Client: The target is a bacterial ABM domain-containing protein, or possibly one domain of it: MFGRVGIIKHTGDTDEILKILRSKEDLFQSADGLISVTYIKISDSEFLGLSQWETKQDMENAASLVQEIMSNFMDKIAEPPMFKEGEIGYQFKK

The starting design is an antibody Fv: VH: QVQLVQSGAEVKKPGSSVKVSCKASGGSIRLYAISWVRQAPGQGLEWMGGILPFFQITNYAQKFQGRVTITADESSAYMELSSLRSEDTAVYYCATDPLKRSTGAFAYWGQGTLVTVSS VL: DIQMTQSPSTLSASVGDRVTITCRASQNKARYRAWYQQKPGKAPNLLIYKTSTLHTGVPSRFSGSGSGTEFTLTISSLQPDDLATYYCQQDNGIITFGQGTKVEVK

A model of the two together, with the target as the first chain:
């Protein structure tokens, strides 16, 4: 399993952006190998995205999904998102 | 409108590598989706991979995984193909679209770069 | 990967004819669909993107349609300038092209 995390800083409104992201469930459903997506509101101008994938290749194949999602608020992005990727080392669900 | 100028034709020996560049005239490629597409003589179009420079995200076709590296700086994209074989003889295109459009298609193409692999 | 099969491989038609090129995907997984025109010695030109949206500057005689695994490019009245090879393309994270359709004008 493989993951990508990104922190997005923006000049818009995090609640409005999260509303847009919630409306994109069809895009997430269409992504082969996607296990989960989590968004965390950090502040009115910042949020974190975390995605989990069955394989690194599945995550890389979804580059156009990232583009499509981000295009909905790209004019509000304050700086290039910093994405970090790696193998999922541990996950616990209760 | 963006104009893309690619590096010149190359003649390479089998087993070597080639690096083709694609420069946006008068601007930055940072806000573009960029792909490399090749066309062997008399053949169709073949997607090799792409990069989203703003996000620093790359994606490669499985056929080229491990042999192709796609990179970008502020004004140019690069495609490096290693372990060349005669079957890699083709015209190599950079193909782009504004990142914000999110169309899955390519409105702007470089002029193409002929790479000939022969002994 | 999704295989893209165009039909016909070659077609010959008269000026003024309605021409239809069909592209069939091996799986119903394409997110985006596009059509390109390529003339000899030139890079491809985008005609249609997102299945049916006409690219800026493309003549209105070109149109696109389709859904699922089948989509089409139509030229409502073939012109001499339409002599070219046409390619369909899909994007589902991996981009694939059809094998091309060579259009000859009688």
């Amino acid at each position: 399993m493989f993951g990508r995390v990104g922190i997005i800083k923006h000049t818009g409104d995090t609640d409005e952006i999260l509303k847009i992201l919630r409306s994109k469930e069809d895009l997430f459903q269409s992504a082969d190998g996607l296990i989960s997506v989590t968004y965390i509101k950090i502040s009115d101008s910042e949020f974190l995205g975390l995605s989990q994938w069955e394989t690194k290749q599945d995550m890389e194949n979804a580059a156009s999904l990232v583009q499509e999602i981000m295009s909905n608020f790209m004019d509000k992005i304050a700086e290039p998102p910093m994405f970090k990727e790696g193998e999922i080392g541990y996950q616990f669900k209760k | 409108q963006v104009q893309l100028v690619q590096s010149g034709a190359e003649v390479k020996k089998p087993g070597s590598s080639v690096k083709v560049s694609c420069k946006a005239s008068g601007g930055s490629i940072r806000l573009y989706a960029i792909s490399w597409v090749r066309q062997a003589p008399g053949q169709g179009l073949e997607w090799m991979g792409g990069i989203l420079p703003f996000f620093q995200i790359t994606n490669y076709a499985q056929k080229f995984q491990g042999r192709v590296t796609i990179t970008a700086d502020e004004s140019s994209a690069y495609m490096e193909l290693s372990s060349l074989r005669s079957e890699d003889t083709a015209v190599y295109y950079c193909a782009t679209d504004p990142l914000k459009r999110s169309t899955g298609a390519f409105a702007y193409w470089g002029q193409g770069t002929l790479v000939t692999v022969s002994s | 990967d999704i295989q893209m099969t165009q039909s016909p491989s070659t077609l010959s038609a008269s000026v003024g004819d309605r021409v239809t090129i069909t592209c069939r995907a091996s799986q119903n997984k394409a997110r985006y669909r596009a059509w390109y025109q390529q003339k000899p010695g030139k890079a491809p030109n985008l005609l249609i993107y997102k299945t049916s949206t006409l690219h800026t500057g493309v003549p209105s005689r070109f149109s696109g349609s389709g859904s699922g695994t089948e989509f089409t490019l139509t030229i409502s009245s073939l012109q001499p300038d339409d002599l070219a090879t046409y390619y369909c393309q899909q994007d589902n994270g991996i981009i694939t092209f059809g094998q091309g359709t060579k259009v000859e004008v009688k």

How does it sit on the target?

Consultant: The structures and outcomes I describe are a structural model's predictions, plausible but not confirmed by measurement. Numbering is sequential along each chain. Binder residues carry VH or VL, and the rest are the target's.

CDR-H2 covers a largely hydrophobic patch. VH Phe54 lies against Met74, Ile77, Pro80 and Pro81, VH Phe55 against Met70, Pro81 and Phe83, and VH Ile57 against Arg4, Ala63, Val66 and Phe83. Along the target's helix, VH Asn59 hydrogen-bonds to the Glu60 backbone, while VH Leu52 and VH Leu99 meet Gln67. CDR-L1 supplies polar contacts: VL Lys29 forms a salt bridge with Asp32, and VL Arg31 and VL Tyr32 hydrogen-bond to Ser64 and Glu68, respectively.

Each variant is compared with the template, the best design so far.

Client: What does VH Phe54Met + VL Asp91Asn do?

Consultant: It is predicted to be tolerated, with no clear gain, so the template stays. Methionine, flexible and hydrophobic, keeps the ring's contacts except Ile77. In CDR-L3, either residue at VL 91 only grazes Ser64.

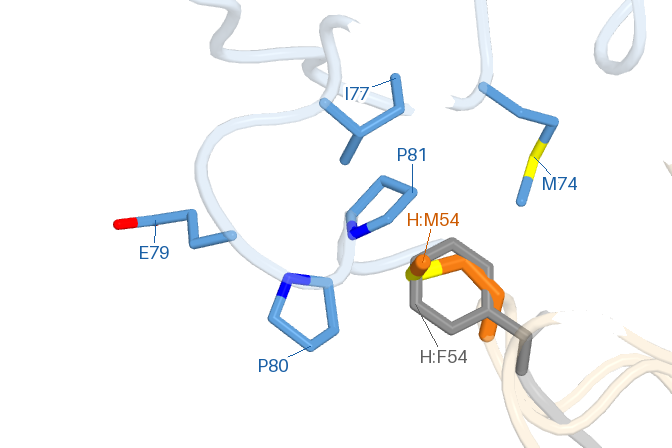
VH Phe54Met beside Met74, Ile77, Pro80 and Pro81, with the old side chain gray, the new one orange and target residues blue. Here and below, any dashes link polar atoms that lie close in one sampled model; some don't hold up in repeat predictions, and the text doesn't count them.

Client: And VH Ile57Tyr + VH Ser102Lys?

Consultant: Predicted binding hardly changes. The tyrosine gives up Phe83 but reaches Met59 and Glu60, and the lysine in CDR-H3 hydrogen-bonds to Ser64 and Gln67. VH Phe54 and VH Phe55 each lose a proline contact, which may offset those additions.

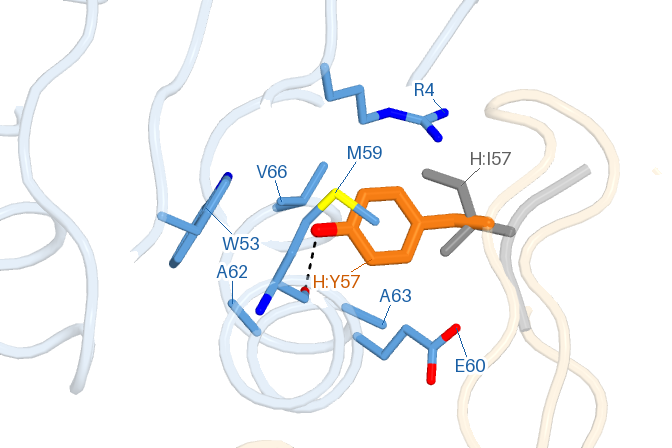
VH Ile57Tyr with Arg4, Met59, Glu60, Ala63 and Val66.

Client: What about VH Phe54Val + VL Asp91Leu?

Consultant: That is a large predicted loss. Valine retains only Met74, while the leucine settles against Ser64. Valine may be too short to span a patch that methionine can cover, though the leucine could also contribute.

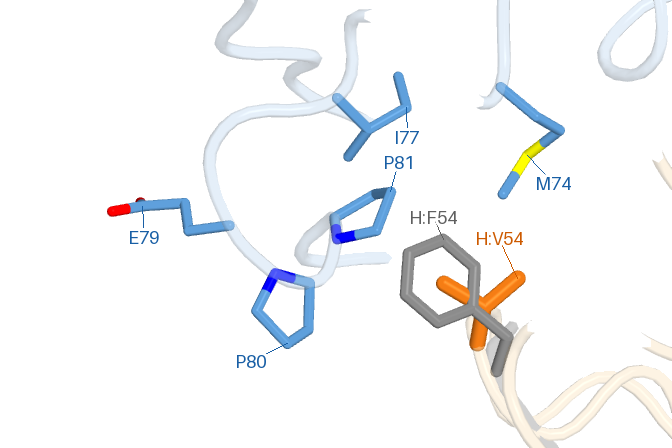
VH Phe54Val with Met74, Ile77, Pro80 and Pro81.

Client: How does VH Ala33Gly + VL Tyr32Leu fare?

Consultant: It is predicted to be harmless but no better. The leucine replaces a hydrogen bond to Glu68 with packing, and VL Asp91 gains a bond to Ser64, perhaps compensating. VH 33, in CDR-H1, remains at the fringe of Gln67.

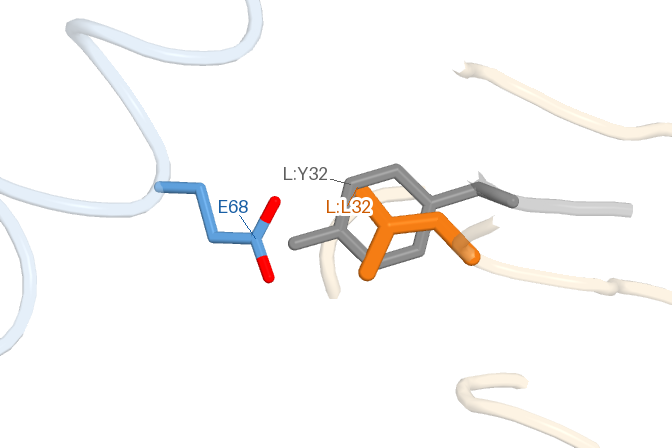
VL Tyr32Leu beside Glu68.

Client: And VH Phe55Val + VL Gly93Ile?

Consultant: The calculation strongly disfavors it. No reliable binding arrangement emerges, so there are no new contacts to interpret. Removing the ring from the hydrophobic patch could be responsible, as could adding bulk to CDR-L3 near Asn61 and Ser64.

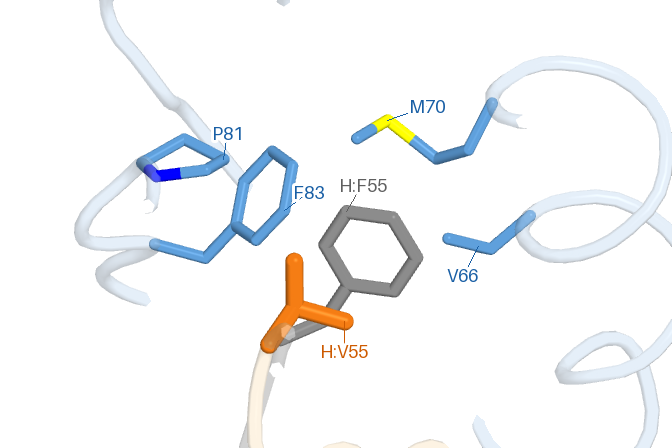
VH Phe55Val with Val66, Met70, Pro81 and Phe83.

Client: What happens with VH Asn59Val + VH Leu99Gln?

Consultant: It is predicted to weaken binding greatly. Valine touches Glu60 and Ala63, but its side chain cannot hydrogen-bond. In CDR-H3, glutamine loses the leucine's packing against Gln67 and Met74, along with its backbone bond to Gln67. Either loss could matter.

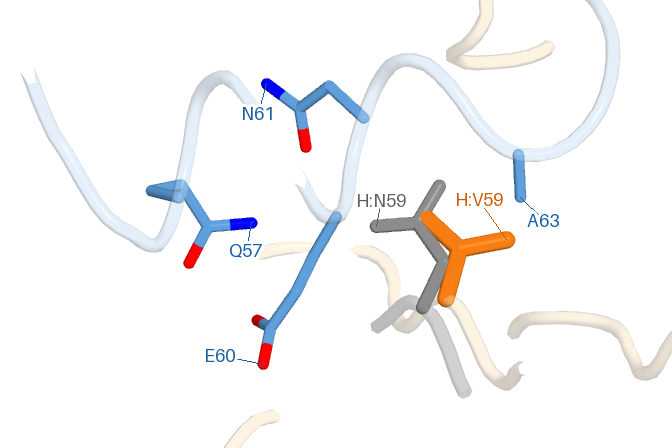
VH Asn59Val with Glu60, Asn61 and Ala63.

Client: What about VL Arg31Tyr + VL Gly93Phe?

Consultant: This pair is predicted to be damaging. The tyrosine trades the Ser64 hydrogen bond for contact with Leu27 and Glu68. The phenylalanine reaches a broad surface including Leu27, Ala62 and Leu65, but VH Asn59 loses hold of Glu60. Added packing in one place may cost the fit elsewhere.

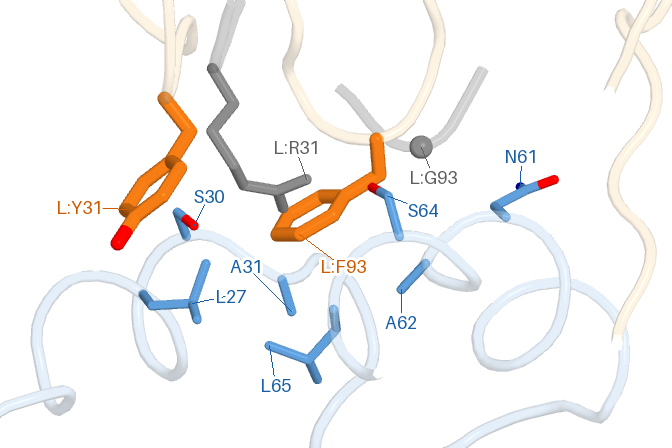
VL Arg31Tyr + VL Gly93Phe with Leu27, Ser30, Ser64 and Leu65.

Client: And VH Ser102Val + VL Arg31Tyr?

Consultant: The predicted effect is neutral. The binder shifts, and the tyrosine now meets Ala31, Leu65 and the Asp32 backbone, while the valine makes no lasting contact. Since this tyrosine is tolerated here, VL Gly93Phe is the likelier cause of the previous loss.

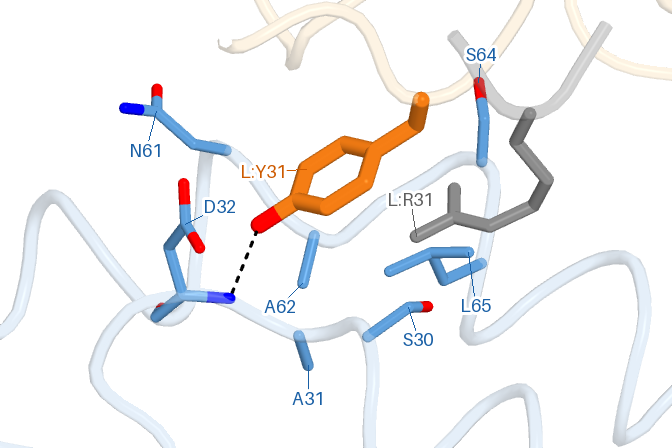
VL Arg31Tyr with Ala31, Asp32, Ser64 and Leu65.

Client: What does VL Tyr32Arg + VL Ile95Val do?

Consultant: It is predicted to strengthen binding, and becomes the template. The arginine hydrogen-bonds to Gln67 and the Ser64 backbone and lies against Glu68, while VH Phe55 adds Val66 and Met74. A long, positive side chain plausibly suits this polar, acidic stretch of helix. The valine in CDR-L3 has no stable target contact, but may act indirectly.

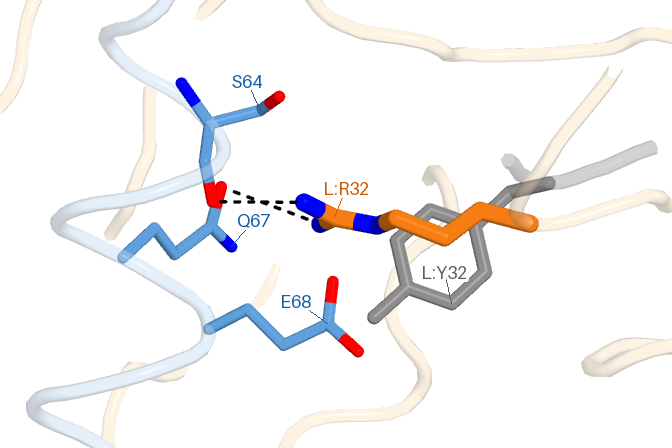
VL Tyr32Arg with Ser64, Gln67 and Glu68.

Client: How about VH Phe54Met + VH Gln56Glu?

Consultant: This is a predicted gain, and both mutations are carried forward. Methionine keeps only Pro81, but the VH Phe55 backbone gains a hydrogen bond to Arg4. The glutamate only brushes Arg4 and Phe83, although its charge may complement that arginine. Methionine appears earlier in a neutral pair, which hints at the glutamate without isolating it.

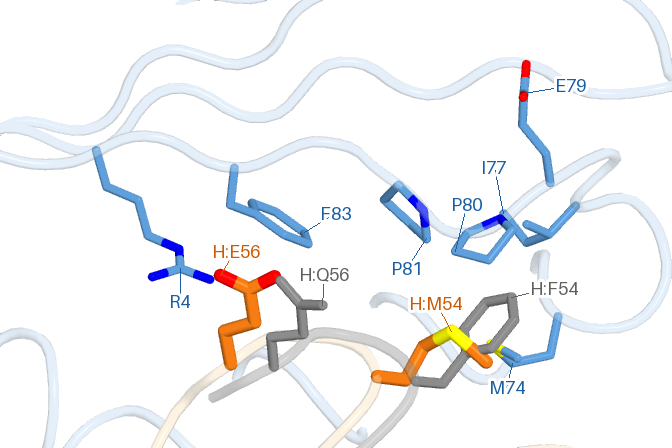
VH Phe54Met + VH Gln56Glu with Arg4, Met74, Pro81 and Phe83.

Client: And VH Asp97Asn + VL Gly93Asn?

Consultant: It is predicted to be very harmful. In the template, VH Asp97 of CDR-H3 hydrogen-bonds to Gln67, and the VL Gly93 backbone to Ser64. VH Asn97 keeps its bond but lacks the charge. VL Asn93 bonds to the Leu65 backbone instead of Ser64, and VH Phe55 loses Arg4 and Met74. Lost charge or added bulk could each disturb the fit.

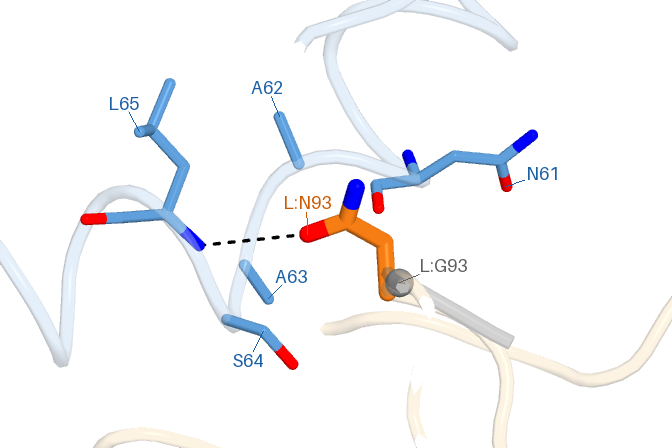
VL Gly93Asn with Asn61, Ala62, Ser64 and Leu65.

Client: What about VH Asn59Ala + VL Asn92Thr?

Consultant: Binding is predicted to weaken. Alanine scarcely reaches Glu60, and VH Ile57 loses that residue too. VL 92, in CDR-L3, stays marginal to the interface, so reduced packing around Glu60 seems the likelier explanation.

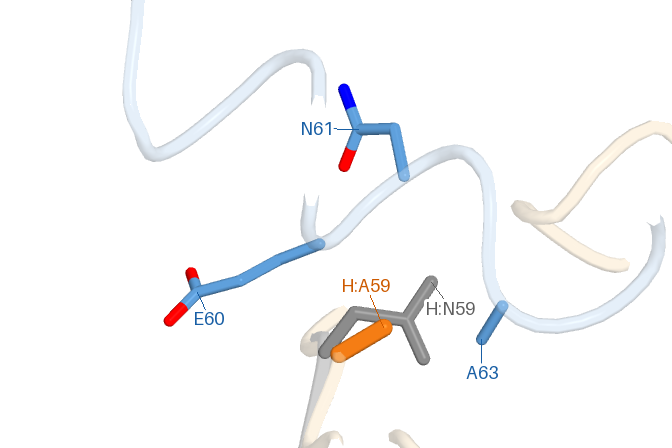
VH Asn59Ala with Glu60, Asn61 and Ala63.

Client: How does VH Phe55Met + VL Gly93Asn fare?

Consultant: It is disfavored by the calculation. Methionine preserves the ring's contacts apart from Met74. The asparagine keeps the backbone bond to Ser64 and adds a side-chain bond. Thinner hydrophobic coverage or the loss of glycine's flexibility may outweigh that addition.

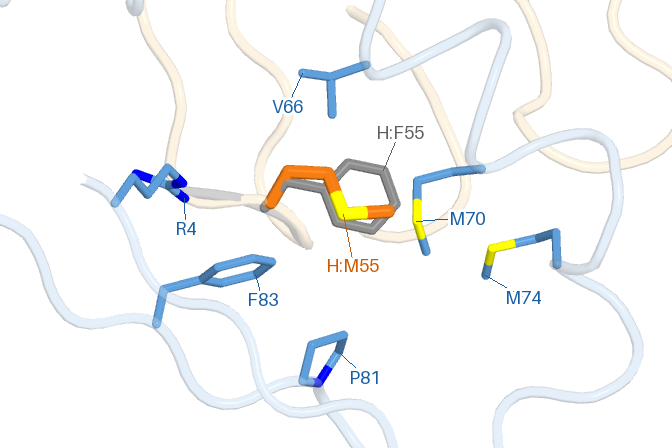
VH Phe55Met with Arg4, Val66, Met70, Met74 and Phe83.

Client: And VH Glu56Tyr + VL Gly93His?

Consultant: The predicted loss is large. Tyrosine removes the negative charge near Arg4 and finds no steady partner. Histidine bonds to Ser64 and touches Ala31, Ala62 and Leu65, but VH contacts with Met74 and Glu60 slip. Both mutations could contribute.

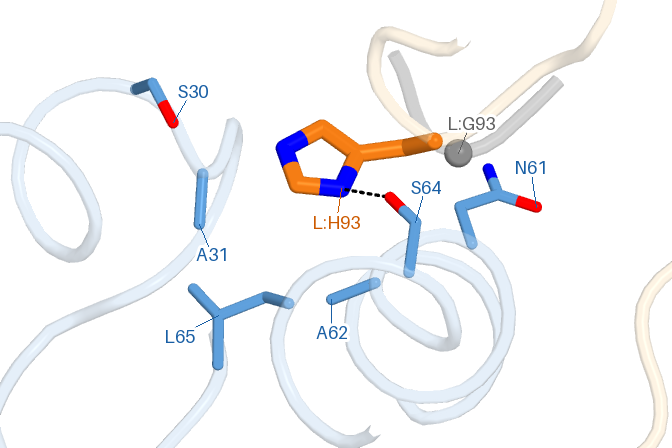
VL Gly93His with Ala31, Ala62, Ser64 and Leu65.

Client: What happens with VH Asn59Tyr + VH Leu99Phe?

Consultant: That is predicted to be harmful. The phenylalanine extends from Met74 to Gln67, Met70 and Ser71, but the tyrosine leaves Glu60 for Ala63. VH Leu52 loses Ala63 and Gln67, and VH Phe55 its bond to Arg4, suggesting that the larger rings unsettle CDR-H2.

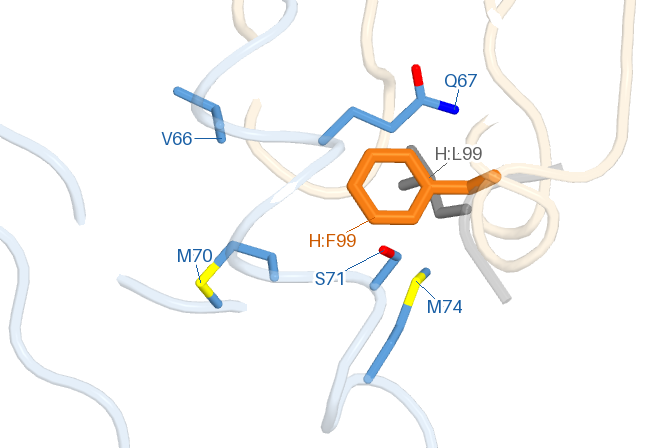
VH Leu99Phe with Gln67, Met70, Ser71 and Met74.

Client: What about VH Glu56Trp + VH Asp97Gln?

Consultant: It is predicted to be severely damaging. Tryptophan rests on Phe83 and glutamine retains the Gln67 bond, so their own contacts do not explain the result. Both mutations remove a negative charge, which may matter, and some packing against Glu60, Ser64 and Met74 disappears elsewhere.

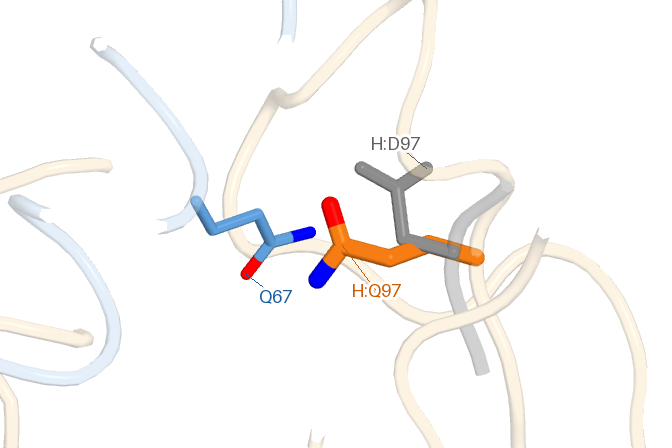
VH Asp97Gln beside Gln67.

Client: And VH Gly104Leu + VL Asp91Asn?

Consultant: The pair is predicted to be advantageous and becomes the template. Where glycine in CDR-H3 has no lasting contact, leucine lies against Gln67 and Glu68. VL Arg32 exchanges its bonds to Gln67 and the Ser64 backbone for one to the Ser64 side chain, and VL Arg31 loses a salt bridge to Glu68. VL Asn91 still only skims Ser64, so the leucine's packing is a plausible, though not isolated, cause.

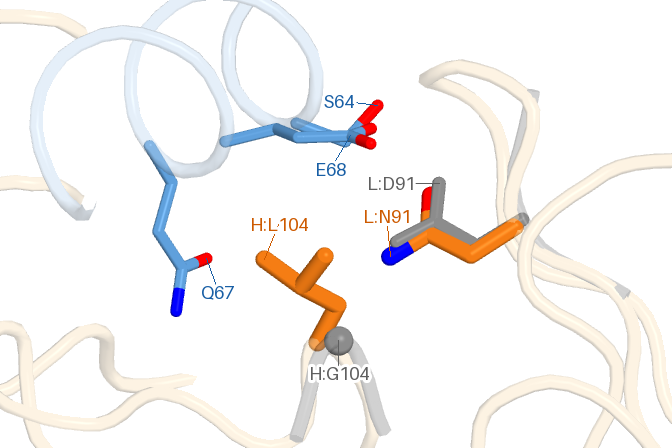
VH Gly104Leu + VL Asp91Asn with Ser64, Gln67 and Glu68.

Client: Which design is best overall?

Consultant: This last template, predicted to bind far better than the start: VH: QVQLVQSGAEVKKPGSSVKVSCKASGGSIRLYAISWVRQAPGQGLEWMGGILPMFEITNYAQKFQGRVTITADESSAYMELSSLRSEDTAVYYCATDPLKRSTLAFAYWGQGTLVTVSS VL: DIQMTQSPSTLSASVGDRVTITCRASQNKARRRAWYQQKPGKAPNLLIYKTSTLHTGVPSRFSGSGSGTEFTLTISSLQPDDLATYYCQQNNGIVTFGQGTKVEVK

It carries VH Phe54Met + VH Gln56Glu + VH Gly104Leu + VL Tyr32Arg + VL Asp91Asn + VL Ile95Val.

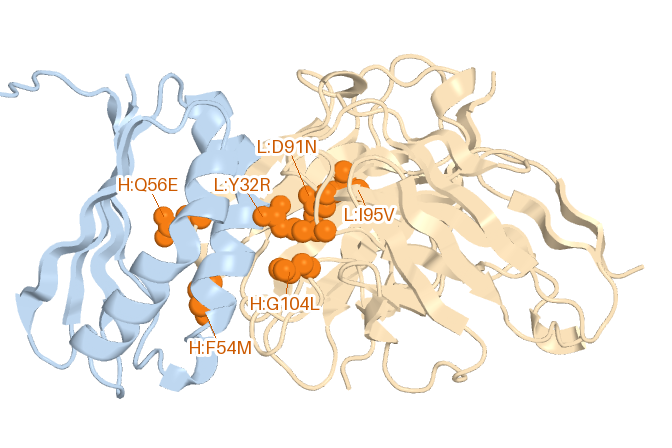
The final complex, with the target pale blue, the binder pale orange and side chains that differ from the start as orange spheres.

Client: So what does this target want from a binder?

Consultant: The mutations come in pairs, so preferences at single positions are inferences. The predictions favor hydrophobic coverage from CDR-H2: phenylalanine at VH 55 against Val66, Met70, Met74 and Phe83, and methionine or phenylalanine at VH 54 against Met74 and Pro81, supported by VH Leu52 and VH Ile57. In CDR-H3, they favor leucines at VH 99 and VH 104 around Gln67.

Among polar residues, they favor arginine at VL 32 for Ser64 and Glu68, aspartate at VH 97 for Gln67, asparagine at VH 59 beside Glu60, and glutamate at VH 56 near Arg4, with VL Lys29 still paired with Asp32.

They disfavor variants that shorten VH 54 or VH 55 to valine, replace VH Asn59, or remove the acids at VH 56 and VH 97. Every variant replacing VL Gly93 is also a predicted loss, even when the new side chain adds contacts. Extra packing appears to help only where the rest of the interface can accommodate it.